Editing a nanobody against a plant EF-hand protein

The surface this nanobody is modelled to cover is a patch of helices and loops on an EF-hand domain-containing protein from flowering plants (Mesangiospermae). Aromatic and aliphatic side chains lie there among acidic residues and lysines.

Target sequence: MIKVQSVFSTLERGRGFLSLEEVYEALIKLGFSLDSPAFYTVCESFDKSKKGMIQLDEFISLCIFVQSARNLFNSFDTSKQGRVTLDFNQFVYCTANCRI

Starting nanobody: QVQLVESGGGLVQAGGSLRLSCAASGFTSGIFLMRWYRQAPGKEREWVAAIYSSGSDSYYADSVKGRFTISRDNAKNTVYLQMNSLKPEDTAVYYCNVIGFPDGGRPESYWGQGTQVTVSA

The two are predicted to dock like this:
């Protein structure tokens, strides 16, 4: 929480929001590297105004989601292969736990 | 090379219509957010409309809601702005803005050169 707010404050420079480019940079600073489809899907889901301007509360929610998704993925990737195989029920379990 | 080419501007009488186009090229991973902005002389650039790559939802500034329609053709990487019931207050340079992943793997924001729209009384 404090690290997330600190990264936001460093980048937003008094505007009250981050651009999508700045959200990407913020995620890198927080230890997340999402590919293009993942990044844009996450941003669209949390951008309430749909203007491409992510406010602090939206950014916090976005970071909580990405952290939760990583924790859940890691719980299935016990051998650290960087990929998991899920059956349909396991997929429903994962999406229900990361509901946005 | 990323390029944005706006077209479709011009002079039109109040109550008329224009359709603006912005063709985007140079994005390998697609274009995720396309927006229109406008800037009248002596004023700050203002947001007009936006559309995400999902294409299902479009968003508008209150001053144009009901009169303007944003749309996109993903196969052509082109965004459109249909402007109906034009008013002299709509006179401005209209700018296309896109956010996407060009070569190099980071999202970047790009602006077109602008296209003039002039609405005479």
């Amino acid at each position: 929480m404090i690290k997330v707010q600190s990264v936001f404050s460093t980048l937003e420079r008094g505007r009250g929001f981050l651009s999508l480019e700045e959200v990407y940079e913020a995620l890198i600073k927080l230890g997340f590297s999402l590919d293009s489809p993942a990044f844009y899907t996450v941003c669209e889901s949390f951008d309430k105004s749909k203007k491409g301007m992510i406010q602090l509360d939206e950014f916090i929610s976005l970071c909580i989601f990405v952290q939760s998704a990583r924790n859940l993925f890691n719980s299935f990737d016990t051998s650290k292969q960087g990929r998991v195989t899920l059956d349909f029920n396991q997929f429903v379990y994962c999406t229900a736990n990361c509901r946005i | 090379q990323v390029q944005l080419v706006e077209s479709g501007g011009g002079l039109v009488q109040a109550g008329g219509s224009l359709r603006l186009s912005c063709a985007a090229s140079g994005f390998t991973s697609g274009i995720f957010l396309m927006r229109w902005y406008r800037q009248a002389p002596g004023k700050e650039r203002e947001w007009v409309a936006a559309i995400y790559s999902s294409g299902s939802d479009s968003y508008y500034a209150d001053s144009v809601k009901g009169r303007f329609t944003i749309s996109r053709d993903n196969a052509k990487n082109t965004v459109y702005l249909q402007m109906n019931s034009l008013k002299p207050e709509d006179t401005a340079v209209y700018y296309c803005n896109v956010i996407g992943f060009p070569d190099g793997g980071r999202p970047e924001s790009y602006w077109g050169q602008g296209t003039q729209v002039t609405v005479s009384a």

Structures and outcomes alike are computed rather than measured, with each effect drawn from a comparison of predicted interfaces. Numbering runs sequentially along each chain, not by an antibody scheme. Each variant is made from the best design so far, called the parent, and compared with it.

The first swap is S109→D in CDR3. The starting design has no reliable pose, so the serine's contacts are unknown. Predicted affinity declines from the parent. The variant cannot be placed reliably either, leaving no contacts to explain the result, and S109 stays.

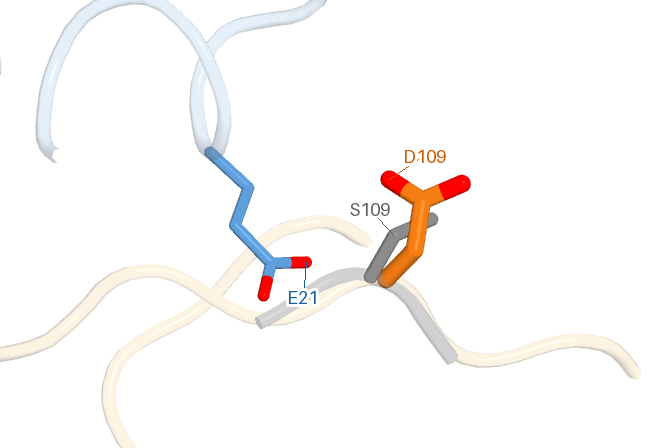
S109→D near target E21, with the old side chain gray, the new one orange and the target blue. Throughout, dashed lines are the polar contacts of just the one model drawn; the text goes by what most predictions agree on, which may be fewer bonds.

F32→I/Y59→H changes CDR1 and CDR2, again at residues with no known partners. With these swaps, the nanobody is predicted to bind far more strongly. A well-defined pose appears, with I32 against target F39 and Y40, and H59 against target K50. The smaller isoleucine may fit that aromatic patch better, but neither swap is tested alone. Both pass into the new parent.

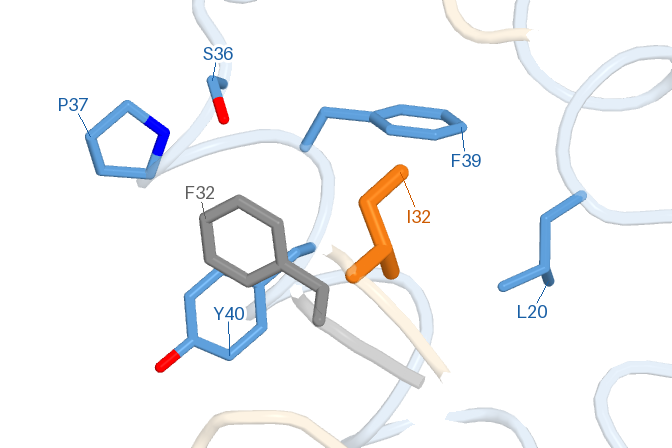
F32→I among target L20, S36, P37, F39 and Y40.

Consider R35→L/F101→R. In CDR1, R35 hydrogen-bonds to the backbone of target K51, while F101 in CDR3 rests on target Y24, S36 and F39. The pair greatly worsens predicted binding and is dropped. No dependable pose remains, which could reflect the missing hydrogen bond, a charge on a largely hydrophobic patch, or both.

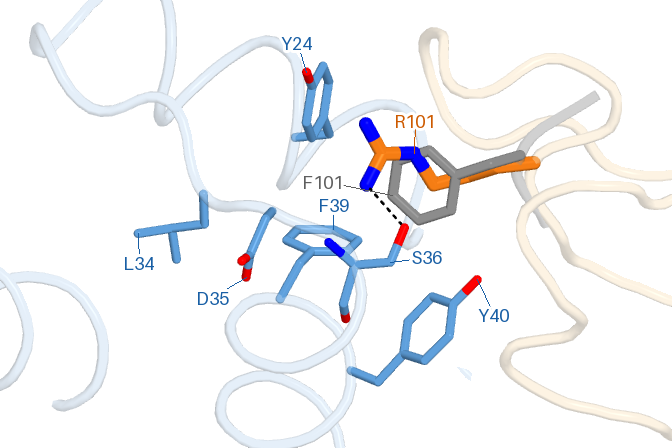
F101→R near target Y24, S36, F39 and Y40.

A50→H/F101→Y alters the same phenylalanine along with A50 in CDR2, which grazes target K50 and K51. Predicted affinity falls far below that of the parent, which is retained. The pose becomes uncertain. Both swaps add bulk and polarity, so crowding is plausible at either site.

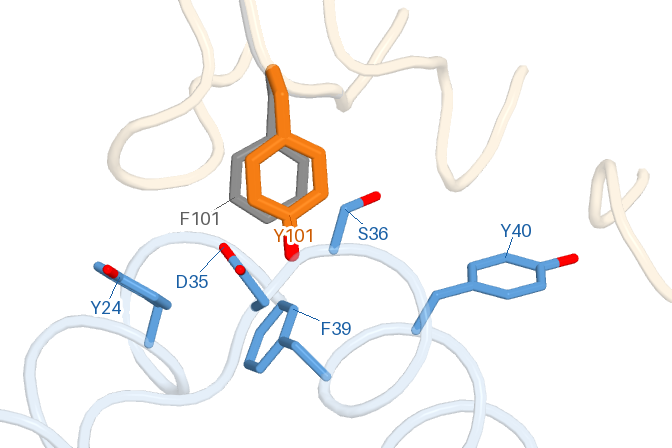
F101→Y near target Y24, S36, F39 and Y40.

Y52→W replaces a CDR2 tyrosine that lies against target L20, E44, D47 and K50 and hydrogen-bonds to D47. So edited, the nanobody is expected to bind about as strongly. Tryptophan keeps those neighbors, reaches target C43 and G52, and hydrogen-bonds to the K50 backbone instead of D47. The gains and the loss may cancel, and Y52 stays.

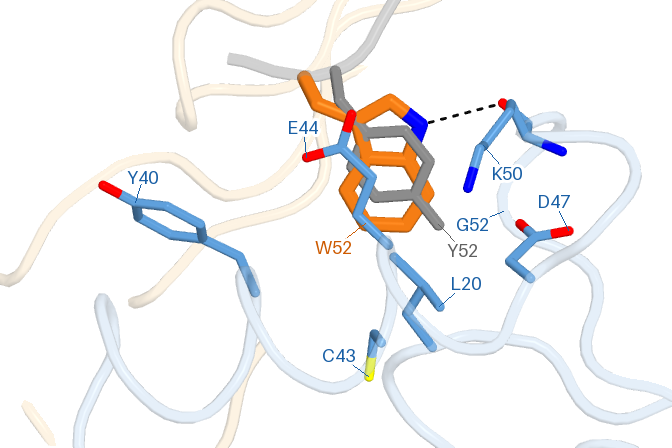
Y52→W among target L20, C43, E44, D47, K50 and G52.

Take L33→Y/A50→L, where L33 in CDR1 leans on target L20 and A50 brushes target K50 and K51. This combination makes modelled binding much worse and is discarded. The variant has no trustworthy pose, perhaps because one or both larger side chains lack room.

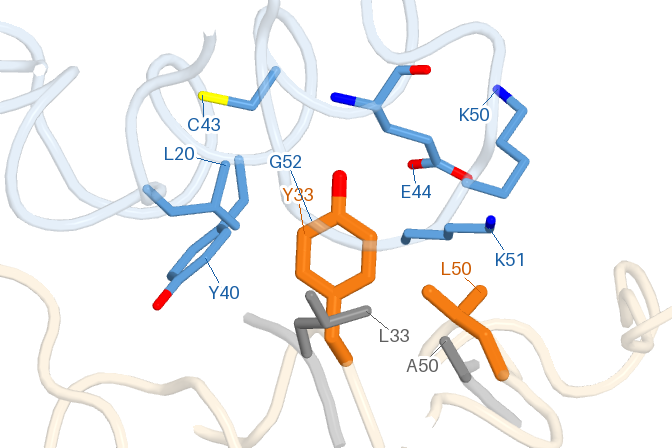
L33→Y/A50→L near target L20, K50, K51 and G52.

H59→Y/S109→E restores the original tyrosine where H59 meets target K50, and replaces a serine that sits against target E21. Computed affinity declines. Y59 still meets K50, while E109 makes a backbone hydrogen bond to E21 but brings like charges together. Repulsion would also fit the earlier aspartate result, although the reversion may contribute here. Neither swap is kept.

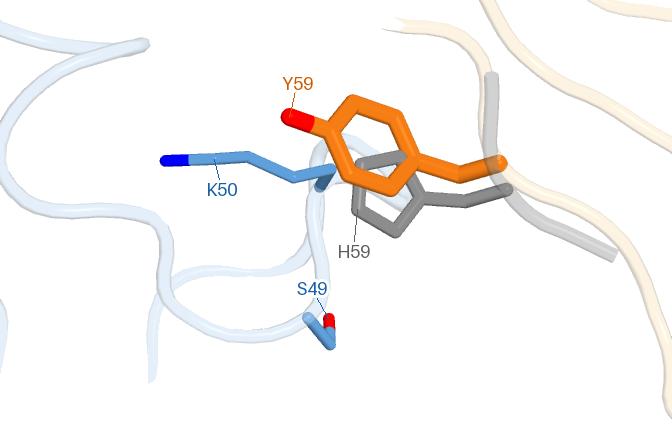
H59→Y beside target S49 and K50.

Y52→R exchanges the tyrosine that spans target L20, E44, D47 and K50 for a positive side chain. With arginine there, the nanobody is predicted to bind far less strongly, so Y52 remains. The pose is no longer well defined. Despite the nearby acids, this site seems to need a broad aromatic ring more than an opposite charge.

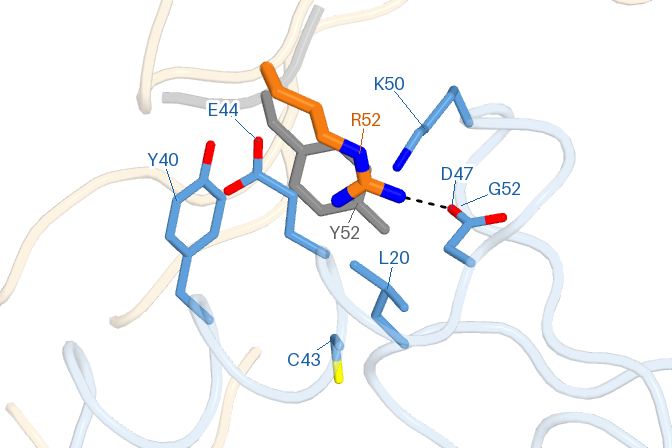
Y52→R among target L20, Y40, E44, D47 and K50.

Consider G105→P, at a CDR3 glycine that just reaches target Y24. It improves predicted binding and joins the parent. Proline lightly touches target Y24, L34 and S36, while binder S29 loses a backbone hydrogen bond to S36. Such light contacts explain little, but proline restricts the backbone and may hold the loop in a suitable shape.

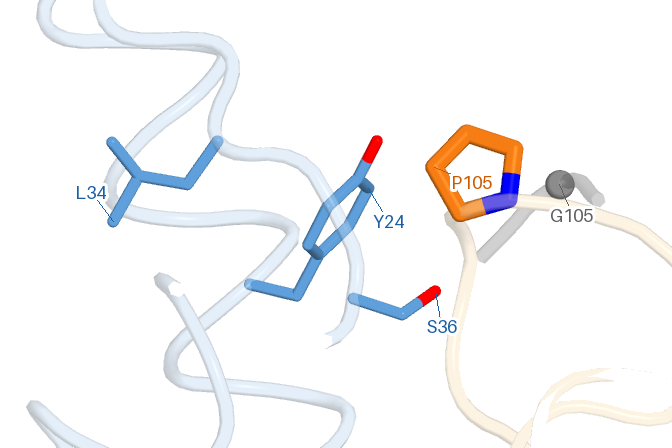
G105→P near target Y24, L34 and S36, with the old binder laid onto the new pose.

G55→S adds a side chain at a CDR2 position with no consistent target contact. Predicted affinity shows no real departure from the parent. Serine skims target Y40 and E44, binder S54 gains a hydrogen bond to Y40, and binder I32 loses contact with target L20. These shifts may offset one another, and G55 stays.

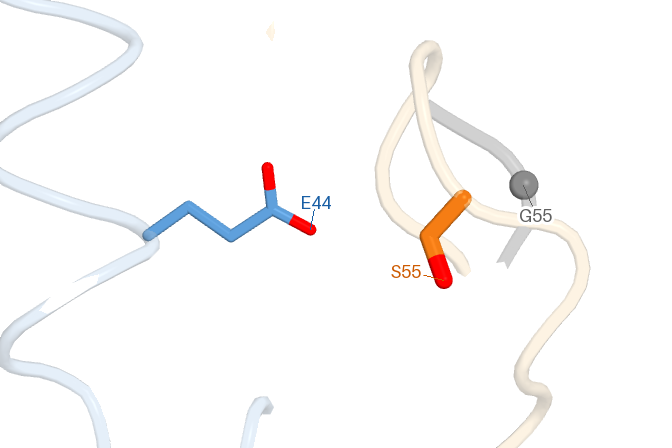
G55→S beside target E44.

S54→G removes the neighboring serine, which hydrogen-bonds to target E44 and, through its backbone, to target Y40. Edited this way, the nanobody is expected to bind more strongly. Glycine keeps the backbone bond but loses the one to E44, and binder I32 loses contact with target L20. These losses do not explain the gain, though glycine may let the turn relax. The swap is carried forward.

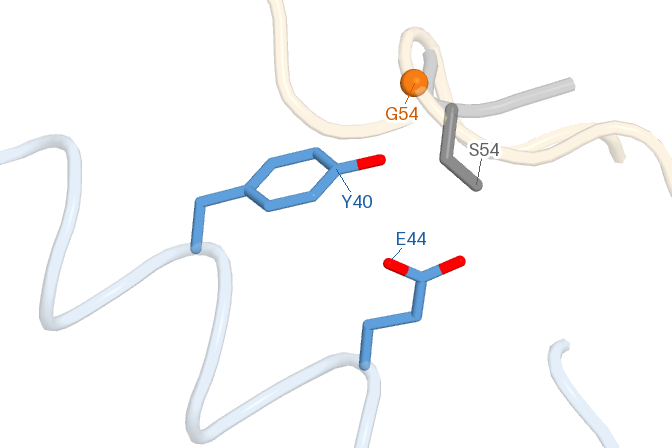
S54→G beside target Y40 and E44.

Now take R106→G in CDR3, where arginine lies along target Y24 and forms a salt bridge with target E25. It worsens modelled binding and is set aside. Glycine only grazes Y24, and the salt bridge is gone, a likely cause. Contacts also shift elsewhere: binder G54 loses its bond to target Y40, for example, and binder P107 leaves target F39.

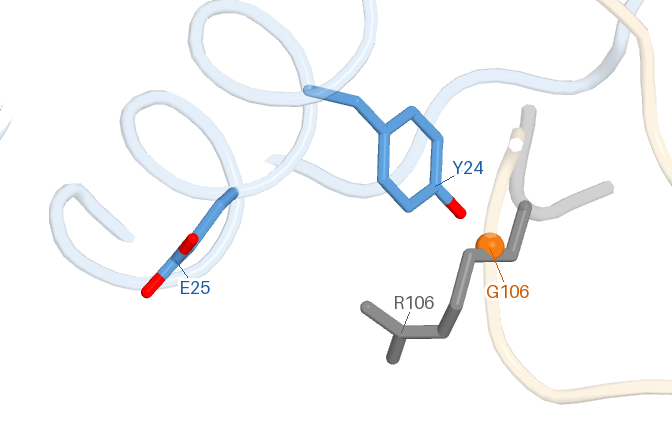
R106→G beside target Y24 and E25.

Y52→V/F101→A replaces two rings. In this parent, Y52 contacts target L20, Y40, E44, D47 and K50, and F101 covers target S36 and F39. Predicted affinity drops steeply, and the parent stands. No reliable pose survives, probably because the small side chains leave gaps, though their shares cannot be separated.

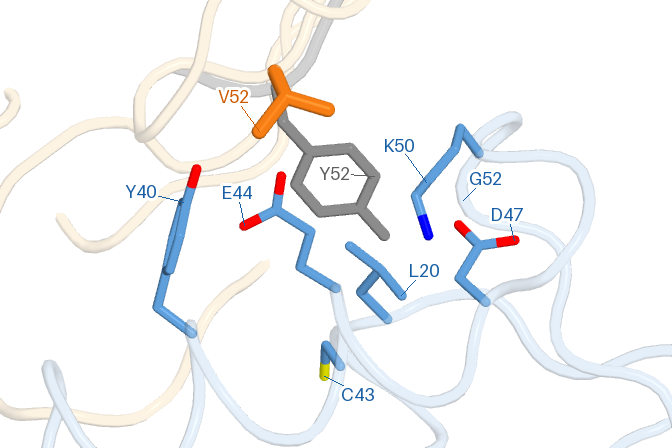
Y52→V near target L20, Y40, E44, D47 and K50, with the variant laid onto the earlier design's pose.

E108→R reverses the charge of a CDR3 residue in faint contact with target E21. With this swap, the nanobody is predicted to bind about as strongly as before. Arginine touches E21 just as faintly and forms no salt bridge, suggesting that the position is too peripheral for charge to matter much. E108 stays.

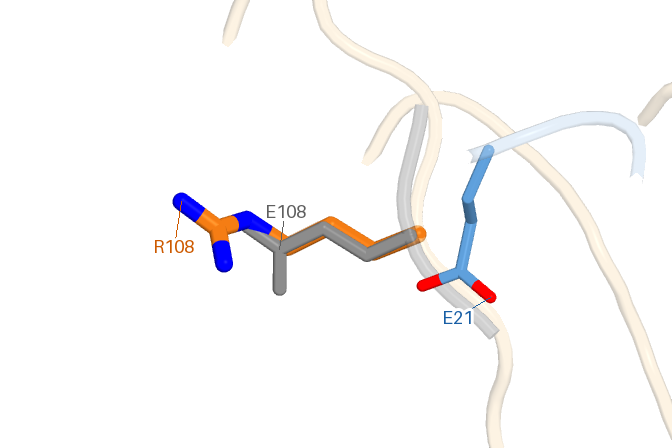
E108→R beside target E21.

Consider S109→P, at a serine that now only brushes target E21. It leaves predicted binding essentially alone and is not adopted. Proline sits more closely against E21, and binder I32 regains target L20. Unlike the acidic replacements, proline adds no negative charge, which may be why it is tolerated.

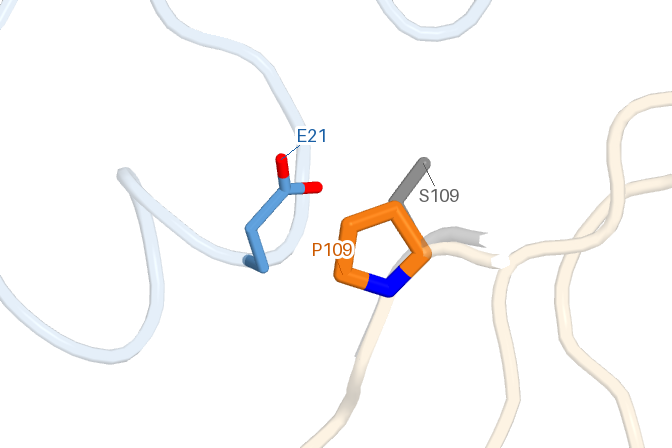
S109→P beside target E21.

F101→V changes only the ring resting on target S36 and F39. Computed affinity declines, so F101 is retained. Valine scarcely reaches S36 and loses F39, suggesting that it is too short to replace the ring's packing.

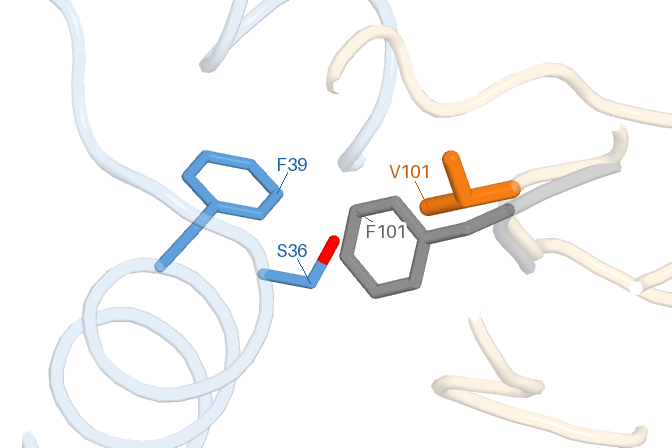
F101→V beside target S36 and F39.

L33→F enlarges the CDR1 leucine that contacts target L20. With this swap, the nanobody is expected to bind far less strongly, and L33 stays. Phenylalanine keeps L20 and adds target K51 and G52. Among other shifts, binder Y52 and G54 lose their contacts with target Y40, and binder F101 loses target F39. The ring may wedge the interface out of position, as tyrosine may have done here earlier.

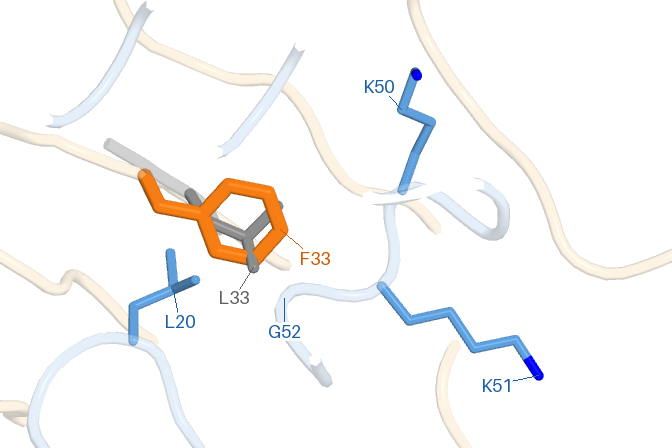
L33→F among target L20, K50, K51 and G52.

The best design overall carries F32→I/S54→G/Y59→H/G105→P. It has a confidently modelled interface and is predicted to bind far more strongly than the start.

Final nanobody: QVQLVESGGGLVQAGGSLRLSCAASGFTSGIILMRWYRQAPGKEREWVAAIYSGGSDSHYADSVKGRFTISRDNAKNTVYLQMNSLKPEDTAVYYCNVIGFPDGPRPESYWGQGTQVTVSA

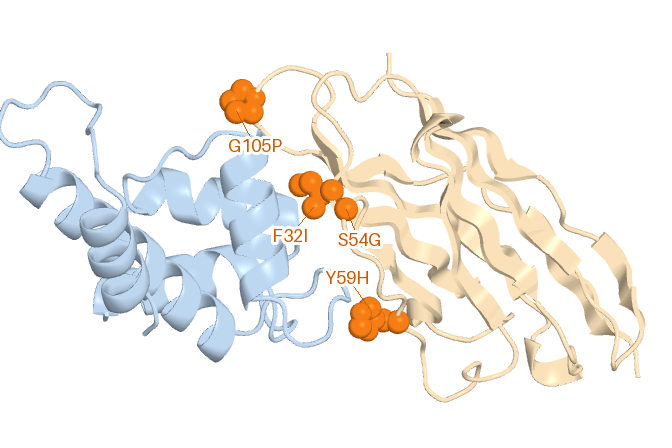
The final complex, with the target pale blue, the binder pale orange and side chains that differ from the start as orange spheres.

Against this target, the predictions favor a closely fitted hydrophobic center. Binder I32, F101 and P107 gather around target F39, while binder L33 and I99 cover target L20. Binder position 52 does best with an aromatic ring, either tyrosine or tryptophan, and position 101 with phenylalanine. Glycine at 54 and proline at 105 are favored, possibly for loop shape.

Around that center, the predictions favor keeping binder R106 paired with target E25. Binder R35 bonds to the target K51 backbone, binder H59 meets target K50, and framework W47 rests on target K51 and M53, though none of these three is tested alone. The changes to avoid in the binder are extra bulk at 33 and perhaps 50, small or positive replacements for the rings at 52 and 101, and an acid at 109 beside target E21.